A proline sits within a helix on the surface of a CHAD domain-containing protein from Bacillales, an unusual place for a residue better known for breaking helices. Leucines and an isoleucine lie nearby, with charged side chains around them. This patch is our target site, and the binder is a nanobody.

The target: MENLTAEEKQQSVEAFKSIIRKSEKALSHMKTDAPQTRLLEKRMKAARIGAETLLARWEGRELDVCKTDLIEAKKELASLLLTLPSFLKRSKEGSGQRTYIMRRIEAIKVAVFYLDDLIEKIE

The starting nanobody: QVQLQESGGGSVQAGGSLTLSCAASGYNSKVELDGWFRQAPGKENEGVAAIVISVSFITYADSVKGRFTISRDNAKDTVYLRMNSLKPEDTAIYYCASIVSRRGGGLIDLYWGQGTQVTVSS

Backbone model:
């Protein structure tokens, strides 16, 4: 984890920003209070916390997120480590979609590591 | 050439136990994550358990938590899934998968095994 290049760090933050951007677009077409809407909002919140956690670690930014939200974000991001590899299995080798999924998996691994460490140190 | 080979599948009665093994060979880069995935008839492939090796972070699907245990023998590059208190809904083809980092690039490669059948009878 600590041997990430500047490019790898940038790609990890960008992967979370891409999740957020796609989620915002999808949400703009969905009804408020639908179960699917709430699930997507939860994922988007976890992605924001993931990006903020990376930026706090790498750039020294303040992380203003309560322990409960850190725990929930870790849970949501960890669940993606159980789903994205299955999606990657269905993607075509060498495609832009496959590269996109790979970058998400890498970013999530790093974020979950830092979130786990941070949660243990609070309290 | 990375190769993953599952073993240990079979048929058991509900409440029984099985241990799956996934022997890996041919790694030439850092292994980041090992995981077990399954596909039941008519269902999508789903993640069962994963371990992020560098930090020993382990996660399980809610449906198997408390019943299944993932572990890794780093000396043998072998991943295990110990499955206790098996239920008919655990019936599936189980696959191991490895995520390997590419040196210096920030990208990963994903490898899958061939799968092993687990059948749990009522």
């Amino acid at each position: 984890m600590e041997n990430l290049t500047a490019e790898e760090k940038q790609q990890s933050v960008e992967a979370f920003k891409s999740i957020i951007r796609k989620s915002e677009k999808a949400l703009s077409h969905m009804k408020t209070d639908a179960p699917q809407t709430r699930l997507l909002e939860k994922r988007m919140k976890a992605a924001r916390i993931g990006a903020e956690t990376l930026l706090a670690r790498w750039e020294g930014r303040e992380l203003d997120v309560c322990k409960t939200d850190l725990i929930e974000a870790k849970k949501e991001l960890a669940s993606l480590l159980l789903t994205l590899p299955s999606f990657l299995k269905r993607s075509k080798e060498g495609s832009g979609q496959r590269t996109y999924i790979m970058r998400r998996i890498e970013a999530i691994k790093v974020a979950v590591f830092y979130l786990d460490d941070l949660i243990e140190k609070i309290e | 050439q990375v190769q993953l080979q599952e073993s240990g599948g079979g048929s058991v009665q509900a409440g029984g136990s099985l241990t799956l093994s996934c022997a890996a060979s041919g790694y030439n880069s850092k292994v980041e994550l090992d995981g077990w995935f399954r596909q039941a008839p008519g269902k999508e492939n789903e993640g069962v358990a994963a371990i992020v090796i560098s930090v020993s972070f382990i996660t399980y699907a809610d449906s198997v938590k408390g019943r299944f245990t993932i572990s890794r023998d780093n000396a043998k590059d072998t991943v295990y899934l110990r499955m206790n208190s098996l239920k008919p809904e655990d019936t599936a083809i189980y696959y191991c998968a490895s995520i390997v980092s590419r040196r210096g690039g920030g990208l990963i490669d994903l490898y899958w095994g061939q799968g092993t059948q687990v059948t749990v009878s009522s």

Numbering runs sequentially along each chain and follows no antibody scheme. All structures and outcomes here are computational predictions about the interface, not measurements.

At the start, the nanobody's F37, L110 and W112 surround that proline, the target's P85. CDR1 offers E32 to the target's K109, CDR2 reaches its A78 and F113, and CDR3 lies over its M102 and I105. Each new design mutates the working design, meaning the best so far, and is compared with it.

Would E32L/L33Q/F57Y make the binder better? Probably not; it looks worse. E32L removes the charge that pairs with the target's K109, L33Q turns the partner of its L81 polar, and F57Y adds a hydroxyl to a ring resting on its K74, A78 and V112. The CDR1 changes are plausible culprits, but this variant cannot be placed reliably on the target, so its contacts are unknown.

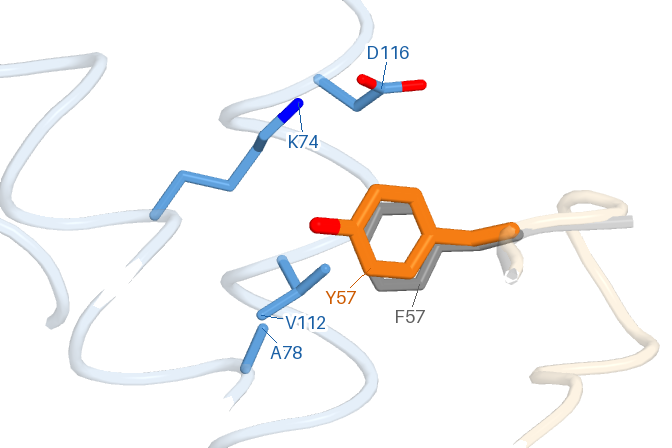
F57Y laid onto the earlier pose, with the old side chain gray, the new one orange, and the target's K74, A78, V112 and D116 blue. These views use one predicted model apiece and draw its polar contacts as dashes; some don't hold up in repeat predictions, and the text doesn't count them.

Does T59D/I108L/L110I help or hurt binding? It hurts, by the prediction. In CDR2, D59 keeps the target's L82 but loses A78, and neighboring F57 leaves the target's V112. In CDR3, L108 trades the target's I105 for E106, while I110 keeps the same partners. A carboxylate against a leucine could be costly, as could the lost hydrophobic packing, and this design cannot separate the two.

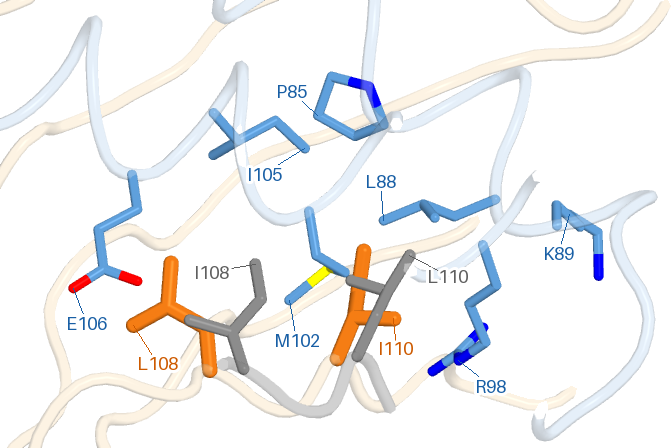
I108L and L110I beside the target's P85, L88, M102, I105 and E106.

Does the I99W variant hold the target more tightly? Seemingly not; its predicted grip stays similar. This CDR3 isoleucine touches the target's I105, and the larger tryptophan reaches P85 as well. The extra contact brings no clear benefit, so we stay with the starting sequence.

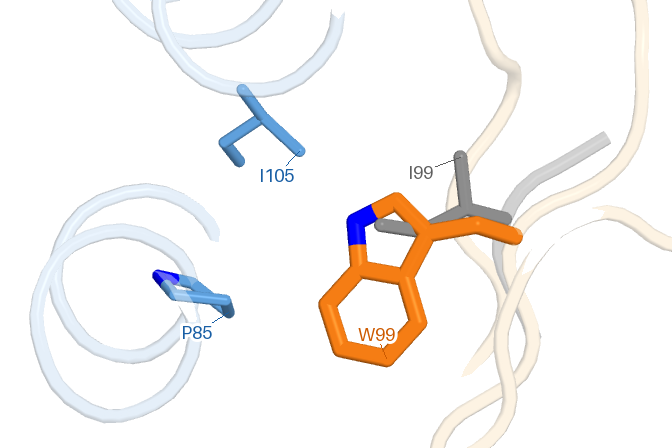
I99W with the target's P85 and I105.

Should G105Y go into an affinity-maturation round? It is optional; computed binding seems unaffected. The CDR3 glycine only grazes the target's E8 and Q11, whereas tyrosine settles against L4 and E8. Perhaps the new packing just offsets the loss of glycine's backbone freedom. The mutation is left out.

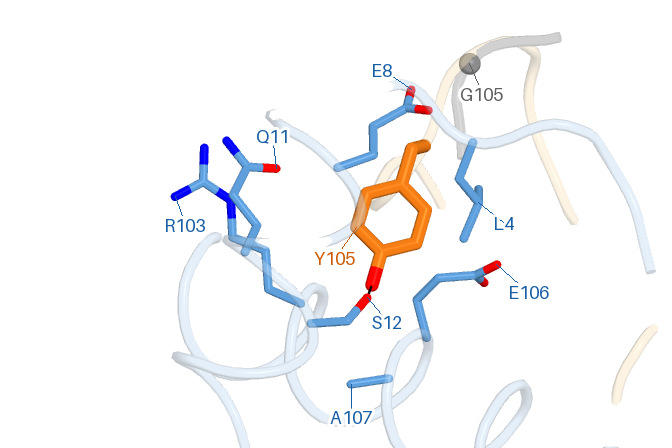
G105Y near the target's L4, E8 and Q11, with the old binder laid onto the new pose.

Is I108F neutral as far as binding goes? No, it brings a large predicted gain. Isoleucine at this CDR3 position rests on the target's M102 and I105, and phenylalanine keeps both while extending to L88. The broad, flat ring probably fills the hydrophobic space among them better. Elsewhere, the nanobody's V55 gains the target's D116, while F57 and I99 lose the target's V112 and I105, respectively. I108F enters the working design.

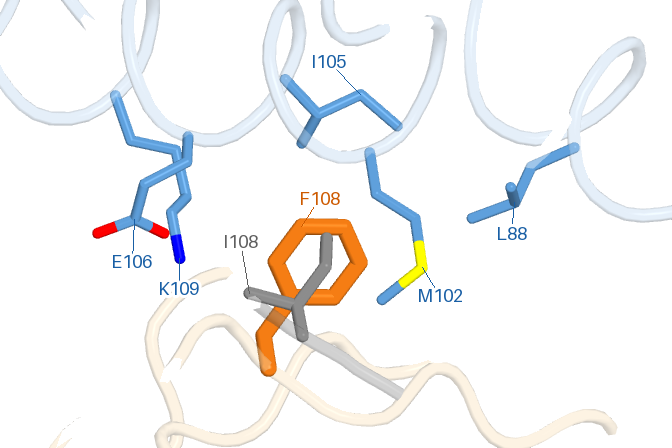
I108F among the target's L88, M102 and I105.

Does E32D/S54F/L110D cost us anything? No, it gains predicted binding. In the working design, E32 touches the target's K109 without a salt bridge, and the shorter D32 forms one. In CDR2, S54 meets only the target's F113, whereas F54 spreads across M1, K109, V112 and F113. In CDR3, D110 gives up the target's P85, keeps L88 and pairs with the positive charge of R98. Each change makes chemical sense, though none can be credited alone. All three are carried forward.

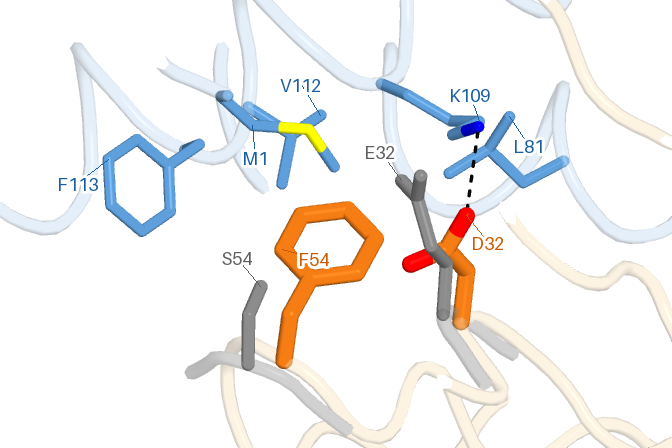
S54F and E32D with the target's M1, K109, V112 and F113.

Would F54D improve the binder? Probably not; it is predicted to be far worse. The ring's broad contact with the target's M1, K109, V112 and F113 dwindles to a brush with M1. The whole nanobody shifts, and its D32 stops packing against the target's K109. A small, charged side chain seems a poor cover for this largely nonpolar surface, even with a lysine nearby.

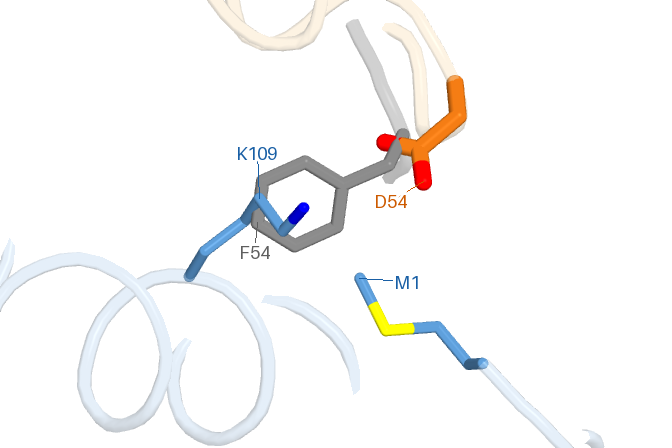
F54D near the target's M1 and K109, with the old binder laid onto the new pose.

Does T59M/R102P/G104H help binding or hurt it? It is predicted to hurt. M59 adds the target's A78 and L81 to threonine's contact with L82. In CDR3, P102 loses arginine's faint contact with the target's M102, and position 104 has no lasting partner before or after. The contacts hardly explain the decline, though adding a proline and removing a glycine could restrict the loop's shape.

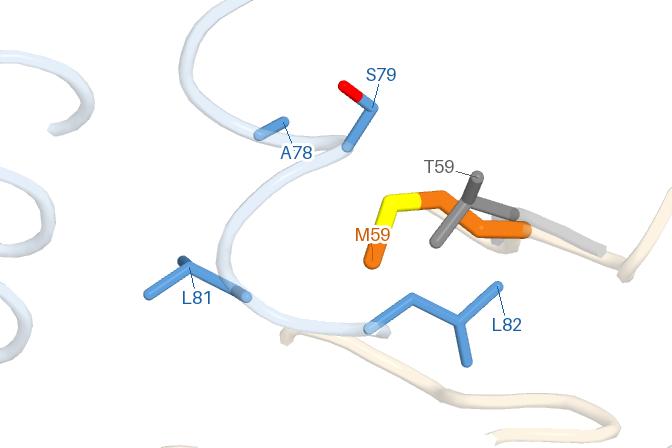
T59M beside the target's A78, L81 and L82.

Does the F54R/V55S/G106L variant grip more tightly? Seemingly not; its modelled grip loosens sharply. R54 leaves phenylalanine's patch for salt bridges with the target's D116 and E120. S55 swaps packing for hydrogen bonds to the target's K74 and D116, and L106 in CDR3 finds the target's N3. Meanwhile the pose shifts, separating CDR1's D32 and L33 from the target's K109 and L81. The new polar bonds, which must compete with water, apparently cannot repay those losses.

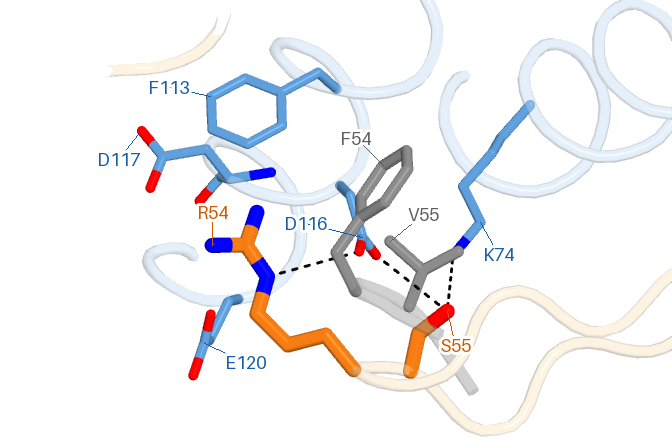
F54R and V55S with the target's K74, D116 and E120, the old binder laid onto the new pose.

Does F57Q belong in an affinity-maturation round? It is optional; predicted binding is about the same. In the working design, this CDR2 ring leans on the target's K75 and A78, while glutamine only skims K74, K75 and A78. That suggests the ring's packing contributes little here. The working design keeps F57.

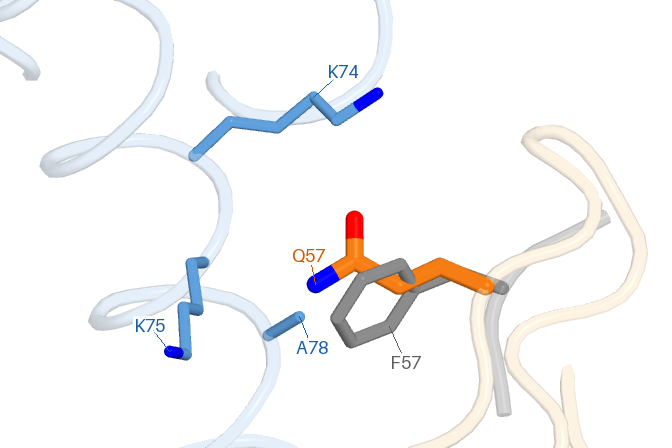
F57Q next to the target's K74, K75 and A78.

Is V55I/F57Y/S101Q a neutral change for binding? No, it is predicted to be beneficial. I55 brings an extra carbon to valine's partners on the target, V112 and D116. Y57 keeps the target's A78 and moves from K75 to K74, while Q101 in CDR3 loses serine's glancing contact with the target's K109. A snugger CDR2 fit is possible, but the contacts single out no cause. All three join the working design.

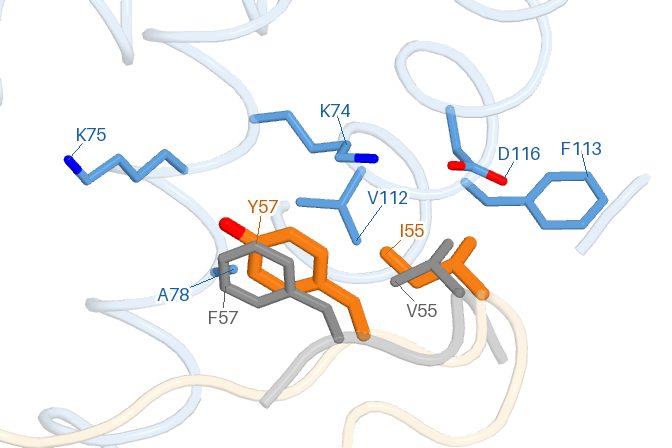
V55I and F57Y with the target's K74, K75, A78, V112 and D116.

Does F54Y cost us any binding? No, computed binding holds. Tyrosine covers the same M1, K109, V112 and F113 on the target and adds a hydrogen bond to the backbone of K109. The shared aromatic ring seems to be what counts, since the extra bond yields no clear gain. F54 stays.

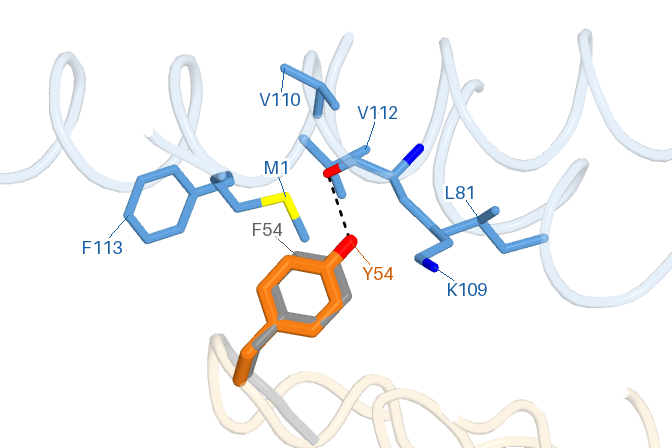
F54Y against the target's M1, K109, V112 and F113.

Would T59I/I99V/L107R make a better binder? Probably not; the prediction is worse. I59 adds the target's A78 to L82, but the shorter V99 no longer reaches the target's P85. In CDR3, L107 lies across the target's M102, R103 and E106, and its arginine replacement merely brushes E106. Thinner CDR3 packing is a likely explanation, though the blame cannot be pinned on one mutation.

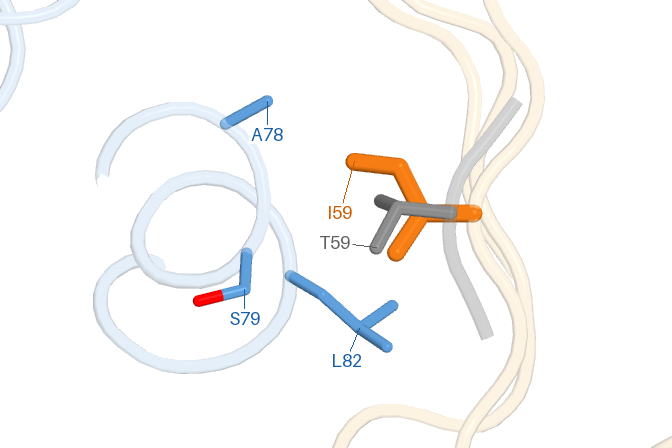
T59I near the target's A78, S79 and L82.

Does L33V/Y57W/F108W hurt or help? It hurts predicted binding badly. In CDR1, the shorter V33 all but loses the target's L81. W57 exchanges the target's A78 for K75, and W108 retains the target's L88, M102 and I105. Keeping the same neighbors does not guarantee the same fit, so tryptophan may be too bulky at 108, but the lost packing at 33 or 57 could equally be responsible.

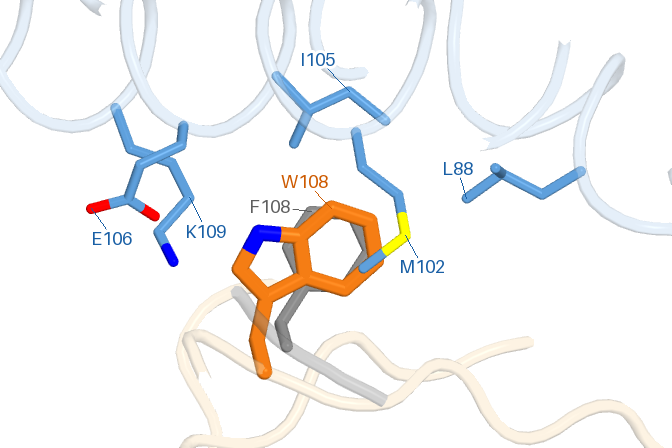
F108W among the target's L88, M102 and I105.

Does the F54L/G106L/L107V variant hold on more tightly? Seemingly not; its predicted grip is much looser. L54 finds no stable partner on the patch that phenylalanine covers, and V107 keeps only a trace of leucine's packing, at the target's M102. L106 does settle on the target's E8, Q11 and E106, but the nanobody's D32 ends up near the like charge of E106. Although the effects are entangled, being hydrophobic may not be enough at 54 and 107 without a suitable size and shape.

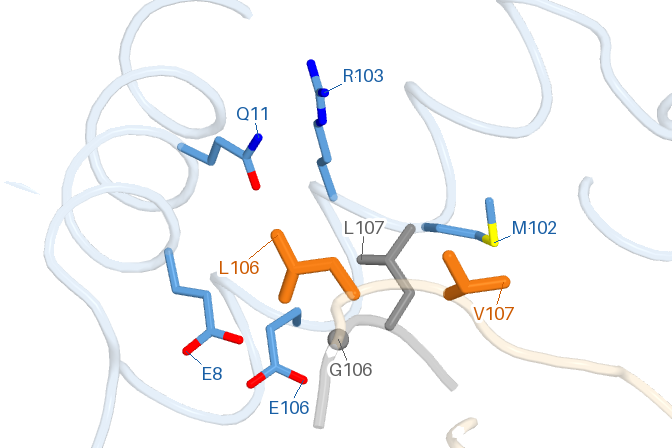
G106L and L107V with the target's E8, Q11, M102, R103 and E106.

Should I55N/G106I/L107Y go forward to affinity maturation? No; it seems to undermine computed binding severely. Polar N55 only skims the target's V112, F113 and D116, where isoleucine packs against V112 and D116. I106 scarcely reaches the target's E8, and Y107 loses leucine's hold on the target's M102, R103 and E106. Weakening CDR2 and CDR3 packing together probably accounts for the drop.

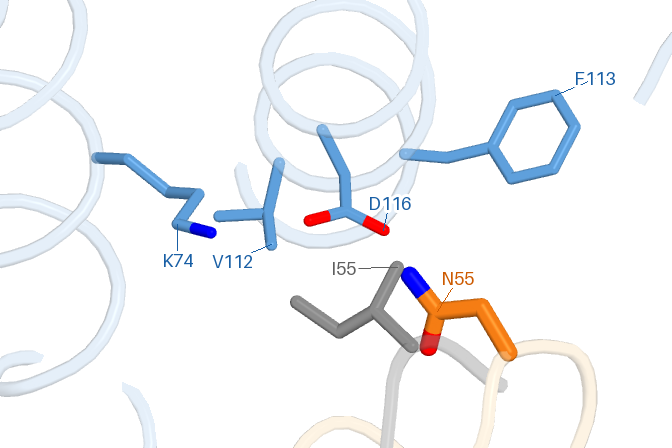
I55N beside the target's V112, F113 and D116.

Is R102T neutral for binding? No, it is predicted to be strongly detrimental. The nanobody's R102 makes only slight contact with the target's M102, yet with threonine there, no dependable bound arrangement emerges. Direct contacts do not explain this. The arginine may support the shape of CDR3 or the binder's charge balance, which would also fit the decline of the earlier design containing R102P.

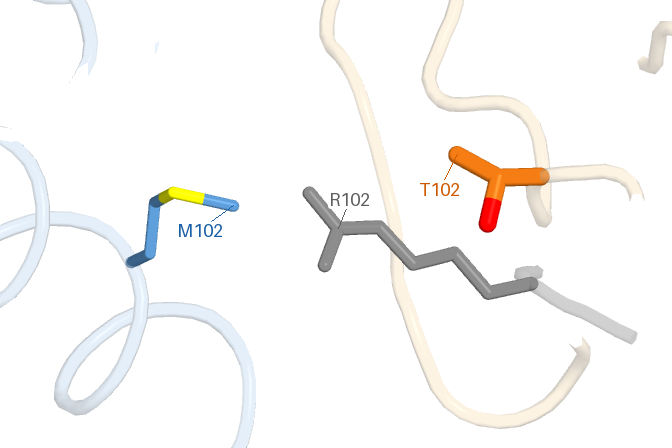
R102T near the target's M102, with the variant laid onto the earlier pose.

Does D32I cost us anything? Yes, some predicted binding is lost. Isoleucine still rests against the target's K109 but cannot form aspartate's salt bridge, and the nanobody's A50 also loses the target's L82. Pairing with the lysine's charge appears to be worth more than simply touching it.

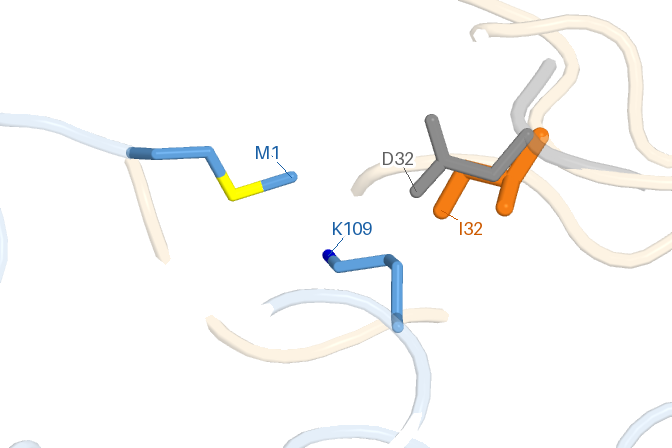
D32I with the target's M1 and K109.

The best design overall therefore carries E32D/S54F/V55I/F57Y/S101Q/I108F/L110D. It is predicted to be far better than the start, and its interface is modelled with confidence.

Its sequence: QVQLQESGGGSVQAGGSLTLSCAASGYNSKVDLDGWFRQAPGKENEGVAAIVIFISYITYADSVKGRFTISRDNAKDTVYLRMNSLKPEDTAIYYCASIVQRRGGGLFDDYWGQGTQVTVSS

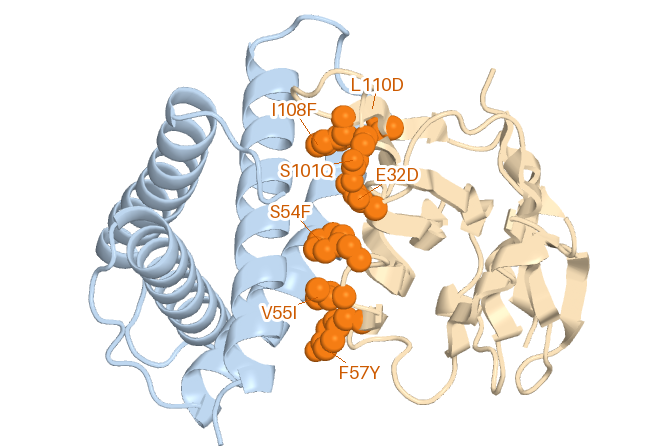
The whole final complex, with the target pale blue, the binder pale orange, and side chains that differ from the start as orange spheres.

So what does this target want from a binder? The predictions favor two aromatic anchors. One is phenylalanine at 108, against the target's L88, M102 and I105. The other is phenylalanine or tyrosine at 54, over the target's M1, K109, V112 and F113. They also favor aspartate at 32 to pair with the target's K109. Aspartate at 110 similarly meets the target's R98, though its benefit is never tested alone.

Around these, the favored design keeps aliphatic side chains: L33 on the target's L81, I55 on its V112 and D116, and L107 across its M102, R103 and E106. The evidence for these, and for keeping T59, comes from combined mutations. The framework's F37 and W112, never varied, continue to flank the target's P85, while position 57 tolerates glutamine.

The predictions argue against a charged or smaller side chain in place of the ring at 54, against dropping the negative charge at 32, and against replacing the nanobody's R102 merely because it looks idle. Extra contacts, such as those from large rings at 99 or 105, bring no clear gain by themselves. What the predictions favor most is covering both hydrophobic patches while keeping the neighboring charges paired.